A binder at this site had to satisfy two kinds of chemistry at once. Nonpolar side chains on the target's helices offered surface to bury, while the loops beside them presented charges, hydroxyls and backbone groups that are costly to strip of water without a new partner. The target was a beta-lactamase hydrolase-like, phosphatase-like domain-containing protein from Rhodobacterales, and the binder was a 64-residue minibinder. All structures and binding outcomes described here came from computation, and none was measured.

Target sequence: MDIRYLTPDFAVSPQIDPAQMPALREAGFTDILCNRPDDEVDADLSFAAMGRAAEAEGLRLHANPIVNGAMTEDNIAAQRRVADAGTKVLAYCRSGTRSTVAWALAMAGTMPTDAIVTAAAQSGYDIRPLAAQIDQRAPG

Starting binder sequence: QQQQQQQQQEEEEEEKIIEALLRYLERNPGNSEALHILLQLLIRRIQRRNDARRDAASYRKYHQ

Structure prediction before any mutation:
Amino acid sequence: MDIRYLTPDFAVSPQIDPAQMPALREAGFTDILCNRPDDEVDADLSFAAMGRAAEAEGLRLHANPIVNGAMTEDNIAAQRRVADAGTKVLAYCRSGTRSTVAWALAMAGTMPTDAIVTAAAQSGYDIRPLAAQIDQRAPG
Amino acid sequence: QQQQQQQQQEEEEEEKIIEALLRYLERNPGNSEALHILLQLLIRRIQRRNDARRDAASYRKYHQ
Repeated sequence: MDIRYLTPDFAVSPQIDPAQMPALREAGFTDILCNRPDDEVDADLSFAAMGRAAEAEGLRLHANPIVNGAMTEDNIAAQRRVADAGTKVLAYCRSGTRSTVAWALAMAGTMPTDAIVTAAAQSGYDIRPLAAQIDQRAPG
Repeated sequence: QQQQQQQQQEEEEEEKIIEALLRYLERNPGNSEALHILLQLLIRRIQRRNDARRDAASYRKYHQ
């Protein structure tokens, strides 16, 4: 299990296995955010299958499918809503990159851009090329 | 092999587009359509690089 904390309450991961839901509950997660479209995965990793595994452990599974190369404003807004809910969230996609980028763009203006980039880098995601885009989304 | 060569060609084409967009935006900094396209291409670049690192790590693990 490869959990990478961006903040104490928001972590990202590569694809998780349904069998890992008990370990996620034990780690204190309450919400799982699926950033992976169903057409990228086999049926045993579908949103429905992951949802059954999450529900069995009392975890909430949220859908925010982010298509490669086509991240939308709705994706960023949805990532923001889940991150702002005040719960402990694990977001996942194939490698964790889309989950991290959506979080970074969603957090624009809520913390300094270099803090956002540093948090991602400490978790293994180099998003330095997006610094200007994050700045552009921040007020002022 | 053939898939890898095609991916490399696509990556080279995307990098040329990124460079062209950066030059265009130096002269046209308020063009929101160009900024949106650049954002999507930068996300694809970041994902490719992260996926390559993970694939290399998985390959090593599998062959040990």

The starting binder met the target through its second helix. Binder residues L39, L42, I43 and I46 covered a patch formed by target V101, L105, I127 and L130, while binder D51 and D55 formed salt bridges with target R94. Each mutant was built from and compared with the working design, meaning the best design up to that point. Substitutions always refer to the binder.

## Mutant 1: I46V

I46, in the middle of the binding face, rested against target I127 and L130. Shortening it by one carbon was predicted to improve binding, and I46V entered the working design.

V46 kept those partners and added target P129. Binder N50 gained a hydrogen bond to the backbone of target D126 and binder L42 reached target Q133, although binder R54 lost its packing against target P14 and S95. Valine retains the branched, nonpolar character of isoleucine, and its smaller size may have let the helix settle more comfortably against the target.

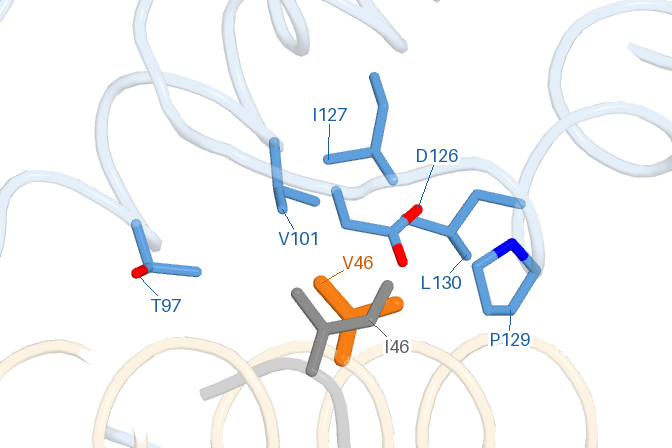
I46V near target I127, P129 and L130, with the old side chain in gray, the new one in orange and target residues in blue. Here and below, any dashes link polar atoms that lie close in one sampled model; the text follows the consensus of the predictions, so the two can differ.

## Mutant 2: Q40F

Q40 lay against target A70 and made a hydrogen bond to the backbone of target M71. With phenylalanine in its place, the binder was predicted to bind far worse, and Q40 stayed.

The mutant could not be placed reliably on the target, so its contacts were unknown. A phenyl ring cannot replace the amide's hydrogen bond, and it may also have been too bulky beside this loop.

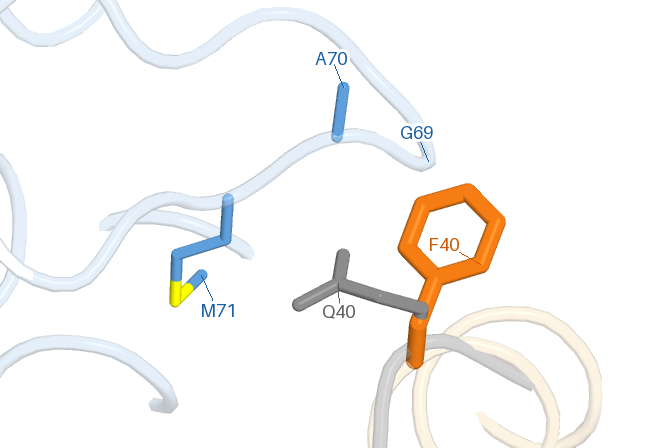
Q40F beside target G69, A70 and M71, with the mutant overlaid on the earlier design's pose.

## Mutant 3: Q40W+Q47W

Two glutamines became tryptophans: Q40, the partner of target A70 and M71, and Q47, which leaned on target R98. The pair was predicted to impair binding severely and was dropped.

Again no dependable binding geometry emerged. Large rigid rings may not have fitted where flexible amides had been. The effect of Q47W could not be separated, particularly since an aromatic at position 40 had already been damaging alone.

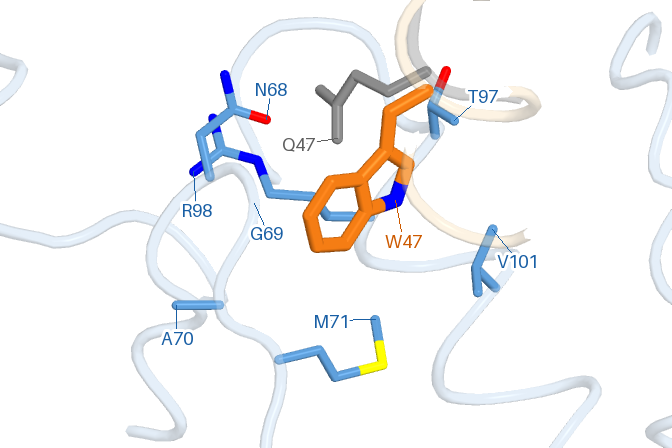
Q47W among target N68, T97, R98 and neighboring residues.

## Mutant 4: D51W

D51 formed a salt bridge with target R94 and hydrogen bonds with target S95 and T97. The tryptophan mutant was predicted to bind much worse and was not kept.

W51 made no lasting contact with the target, and a new contact between binder Q40 and target G69 did not compensate. A compact carboxylate can pair with arginine while accepting hydrogen bonds from nearby donors. An indole can do neither, which probably explained the loss.

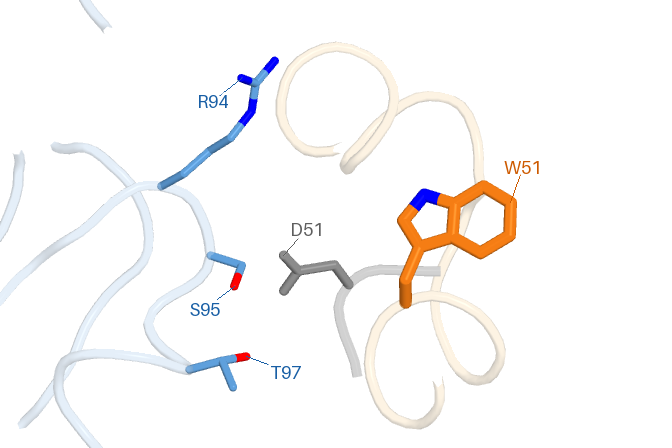
D51W next to target R94, S95 and T97.

## Mutant 5: E13A+L35Q

E13, in the first helix, had no stable contact with the target. L35, in the second, only grazed target Q133 and Q136. Together the substitutions were predicted to improve binding, and both joined I46V in the working design.

A13 remained off the interface and Q35 brushed the same glutamines, so the contacts did not explain the gain. Alanine favors helices, and glutamine could suit a polar rim better than leucine, but neither substitution was tested alone.

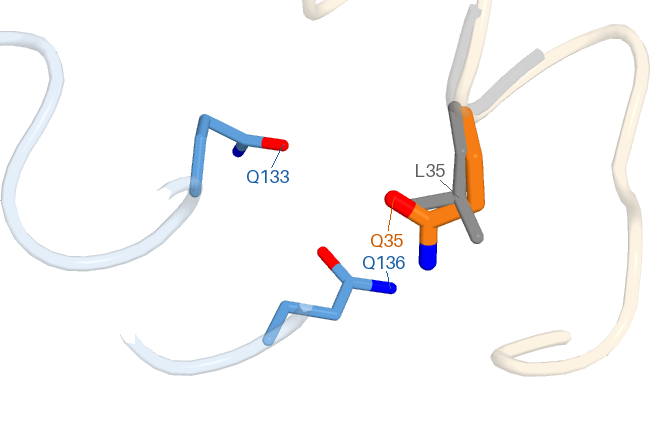
L35Q near target Q133 and Q136.

## Mutant 6: V46A

V46 was nestled against target I127, P129 and L130. Trimming it to alanine was predicted to impair binding greatly, so valine remained.

A46 lost these partners and merely skimmed target T97 and D126. Binder I43 also lost target L130, and binder R45 lost target P129. New contacts from binder L42 to target L130 and from binder R54 to target P14 did not make up the difference. A lone methyl group was probably too small to fill this nonpolar spot.

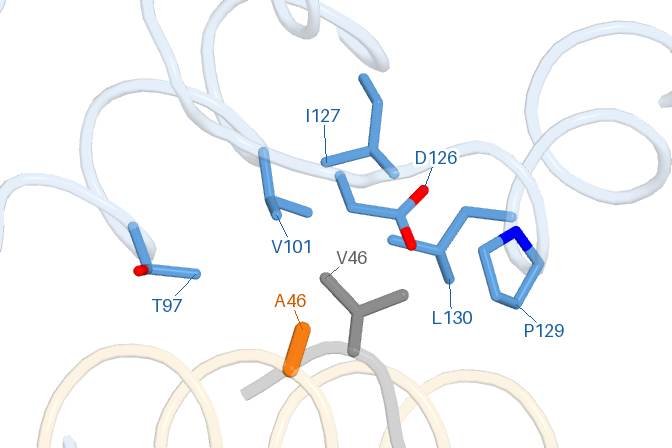
V46A with target T97, D126, I127, P129 and L130.

## Mutant 7: I43V+R45Q

I43 contacted target M71, V101 and L130, and R45 lay along target P129. The double mutant was predicted to bind about as well as the working design and was not adopted.

V43 held V101 and L130 but no longer reached M71, while Q45 made only glancing contact with P129. Binder Q47 picked up target R98. The lost contacts may have been minor, or gains and losses may have cancelled.

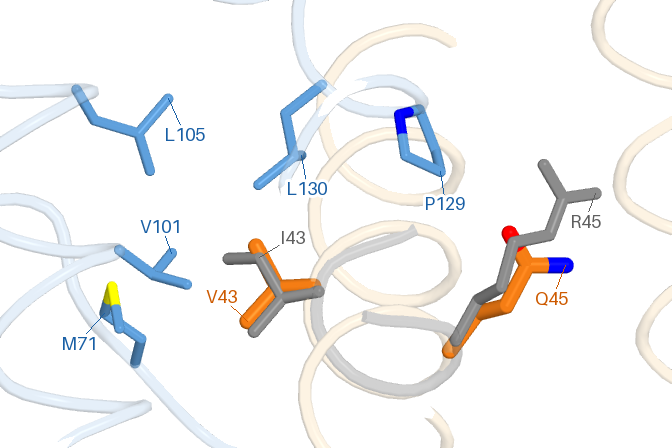
I43V and R45Q near target M71, V101, P129 and L130.

## Mutant 8: V46I

This substitution restored the original isoleucine where V46 met target I127, P129 and L130. It was predicted to impair binding, and the working design kept valine.

I46 touched the same residues, but its neighbors rearranged. Binder I43 lost target L130, binder N50 lost target Y125, and binder L42 traded target Q133 for L130, while binder Q35 gained a hydrogen bond to Q133. The comparisons at position 46 suggested a narrow size preference, with alanine underfilling the space and isoleucine nudging the surrounding side chains out of place.

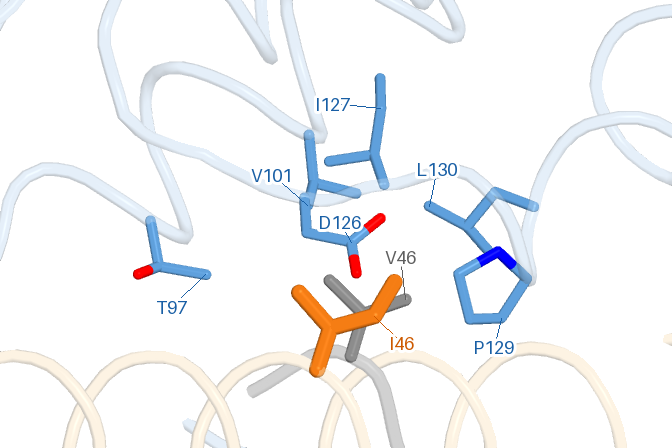
V46I against target I127, P129 and L130.

## Mutant 9: L38I

L38 sat at the margin of the interface, just within reach of target Q133. Its isomer left predicted binding essentially unchanged and was not carried forward.

I38 was equally peripheral. Binder I43 gained contact with target L105, and binder Q47 made a hydrogen bond to target N68, without evident benefit. Branching probably mattered little at a position so lightly engaged.

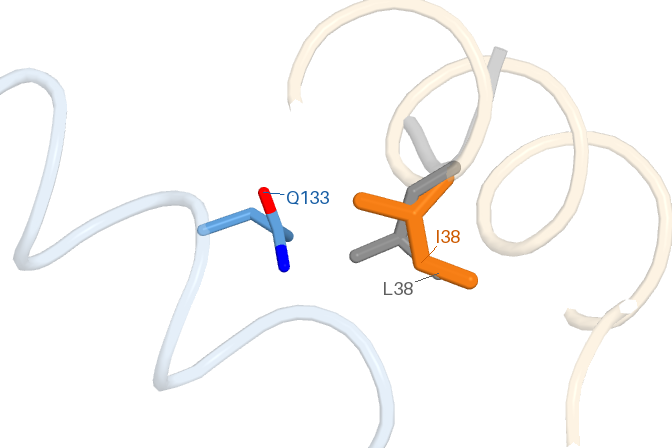
L38I beside target Q133.

## Mutant 10: L39Y+R45K

L39 fitted against target L105 and Q133, and R45 against target P129. This mutant was predicted to bind far worse, and both substitutions were discarded.

Y39 and K45 retained the same partners, so the contacts offered no explanation. Tyrosine brought a larger ring and a hydroxyl to the nonpolar patch, making it a plausible cause. Lysine was the milder change, but its share of the loss was not isolated.

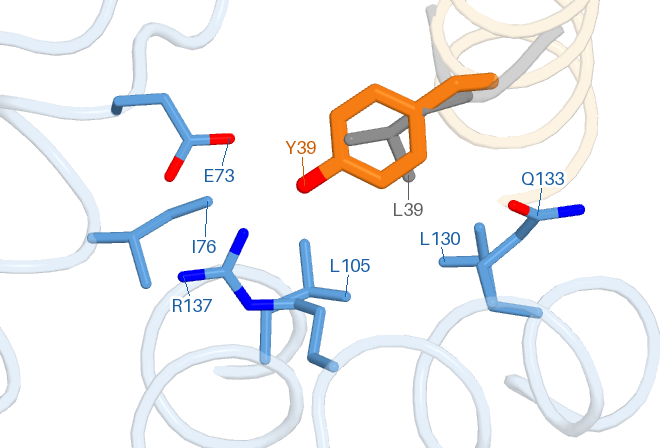
L39Y near target L105, L130, Q133 and R137.

## Mutant 11: Q35Y

Q35 had only fleeting contact with target Q133 and Q136. Tyrosine here was predicted to impair binding, and glutamine was retained.

Y35 pressed more fully against both target glutamines, so additional contact did not mean better predicted binding. The ring may have shielded their amides from water without giving enough in return.

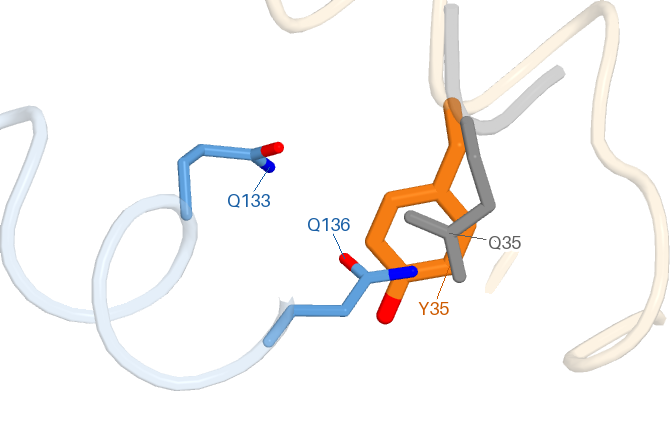
Q35Y alongside target Q133 and Q136.

## Mutant 12: I43M+N50W

I43 covered target M71, V101 and L130. N50 sat among target T97, Y125 and D126 and made a hydrogen bond to the D126 backbone. The mutant was predicted to bind much worse and was set aside.

Its position on the target was too uncertain for contacts to be assigned. Tryptophan could have crowded the loop and broken the backbone hydrogen bond, while methionine replaced a branched side chain with a more flexible one. Either or both could have been responsible.

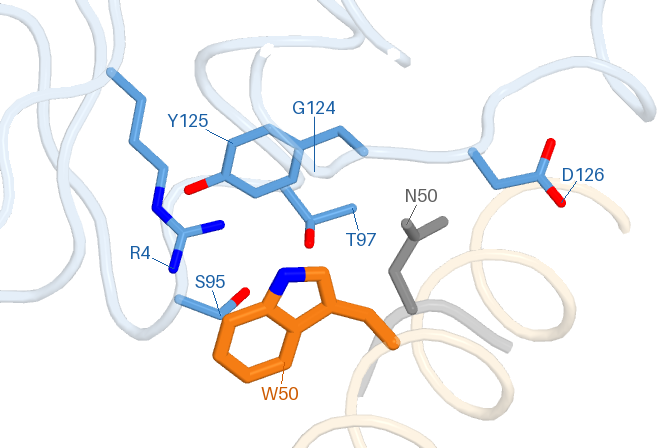
N50W near target T97, G124, Y125 and D126.

## Mutant 13: Q1S

Q1, at the binder's N terminus, had no persistent target contact. Serine made no appreciable difference to predicted binding, and the working design was unchanged.

S1 also stayed clear of the target, as might be expected when one polar residue replaces another outside the interface.

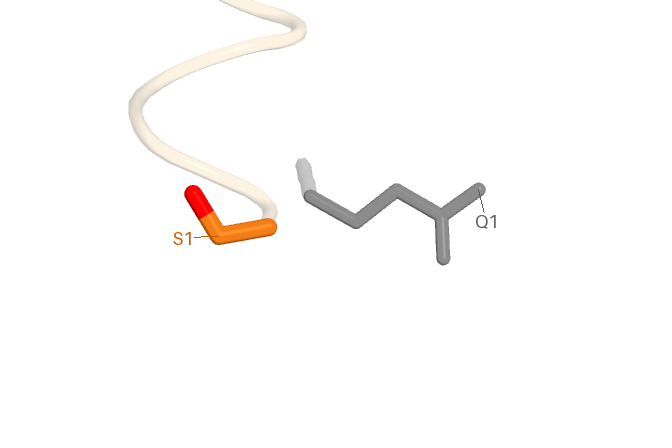
Q1S, with no target residue close enough to be drawn.

## Mutant 14: D51Y+R53Y

D51 held its salt bridge to target R94 and a hydrogen bond to target S95, while R53 skirted target G124, Y125 and D126. The two tyrosines were predicted to impair binding and were not kept.

Y51 only brushed R94, and Y53 had no lasting partner. Binder Q40 gained target G69, and binder Q47 gained a hydrogen bond to target N68. Losing the carboxylate was a likely cause, consistent with D51W, although R53Y may also have contributed.

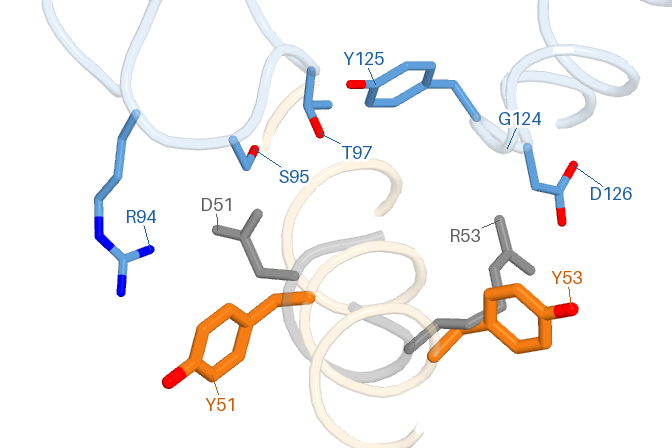
D51Y and R53Y near target R94, S95, G124, Y125 and D126.

## Mutant 15: R54I

R54 had begun with a salt bridge to target D2 and a position close to the like-charged target R4, but in the working design it only grazed target S95. The isoleucine mutant was predicted to bind better, and R54I was carried forward.

I54 settled against target S95 and Y125. A branched hydrocarbon suits the surface of a tyrosine ring, and it probably offered more than an arginine with no salt bridge. Removing positive charge near target R4 and R94 may also have helped.

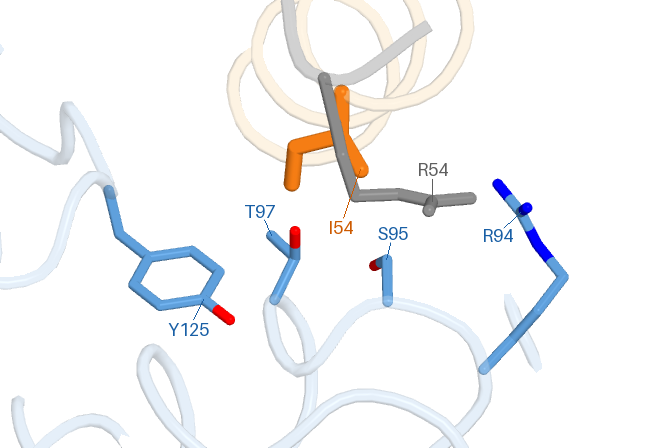
R54I near target R94, S95 and Y125.

## Mutant 16: Q2E

Q2, at the start of the first helix, did not engage the target. The glutamate mutant was predicted to bind about the same and was not adopted.

E2 likewise found no partner, and its charge was probably too remote to matter.

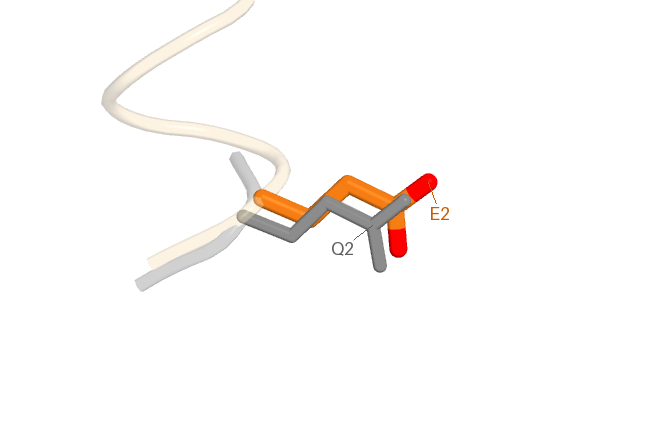
Q2E, with no target residue within drawing range.

## The final design

Mutant 15 was the best design overall, carrying E13A+L35Q+I46V+R54I. It was predicted to bind far better than the starting binder, and its interface was modelled with confidence.

Final binder sequence: QQQQQQQQQEEEAEEKIIEALLRYLERNPGNSEAQHILLQLLIRRVQRRNDARIDAASYRKYHQ

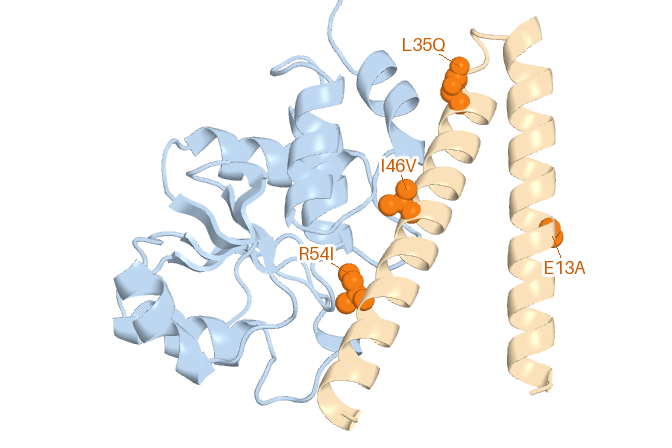
The final complex, with the target in pale blue, the binder in pale orange and side chains that differ from the start as orange spheres.

## What the predictions favored

The predictions favored a helix with closely sized aliphatic side chains over the target's nonpolar patch. Binder L39 met target L105, binder I43 covered target M71, V101, L105 and L130, and binder V46 fitted target I127, P129 and L130. At position 46, valine was preferred to isoleucine and strongly preferred to alanine. Farther along, isoleucine at binder position 54 was favored over arginine beside target Y125.

Along the loops, the predictions favored keeping polar partners. Binder Q40 and N50 supplied amides for the backbone of target M71 and D126, and binder D51 supplied a carboxylate for target R94, S95 and T97. Single substitutions supported the importance of Q40 and D51, whereas N50 was changed only in a pair. Binder D55 also paired with target R94 but was never varied. At the rim, binder position 35 did better with glutamine than with tyrosine, and conservative changes at positions 1, 2 and 38 made little difference.

The main things to avoid were underfilling position 46, giving up the acid at position 51, and adding aromatic bulk to the binding face. Every mutant that introduced an aromatic ring was predicted to bind worse, although several carried a second substitution that may have shared the cost.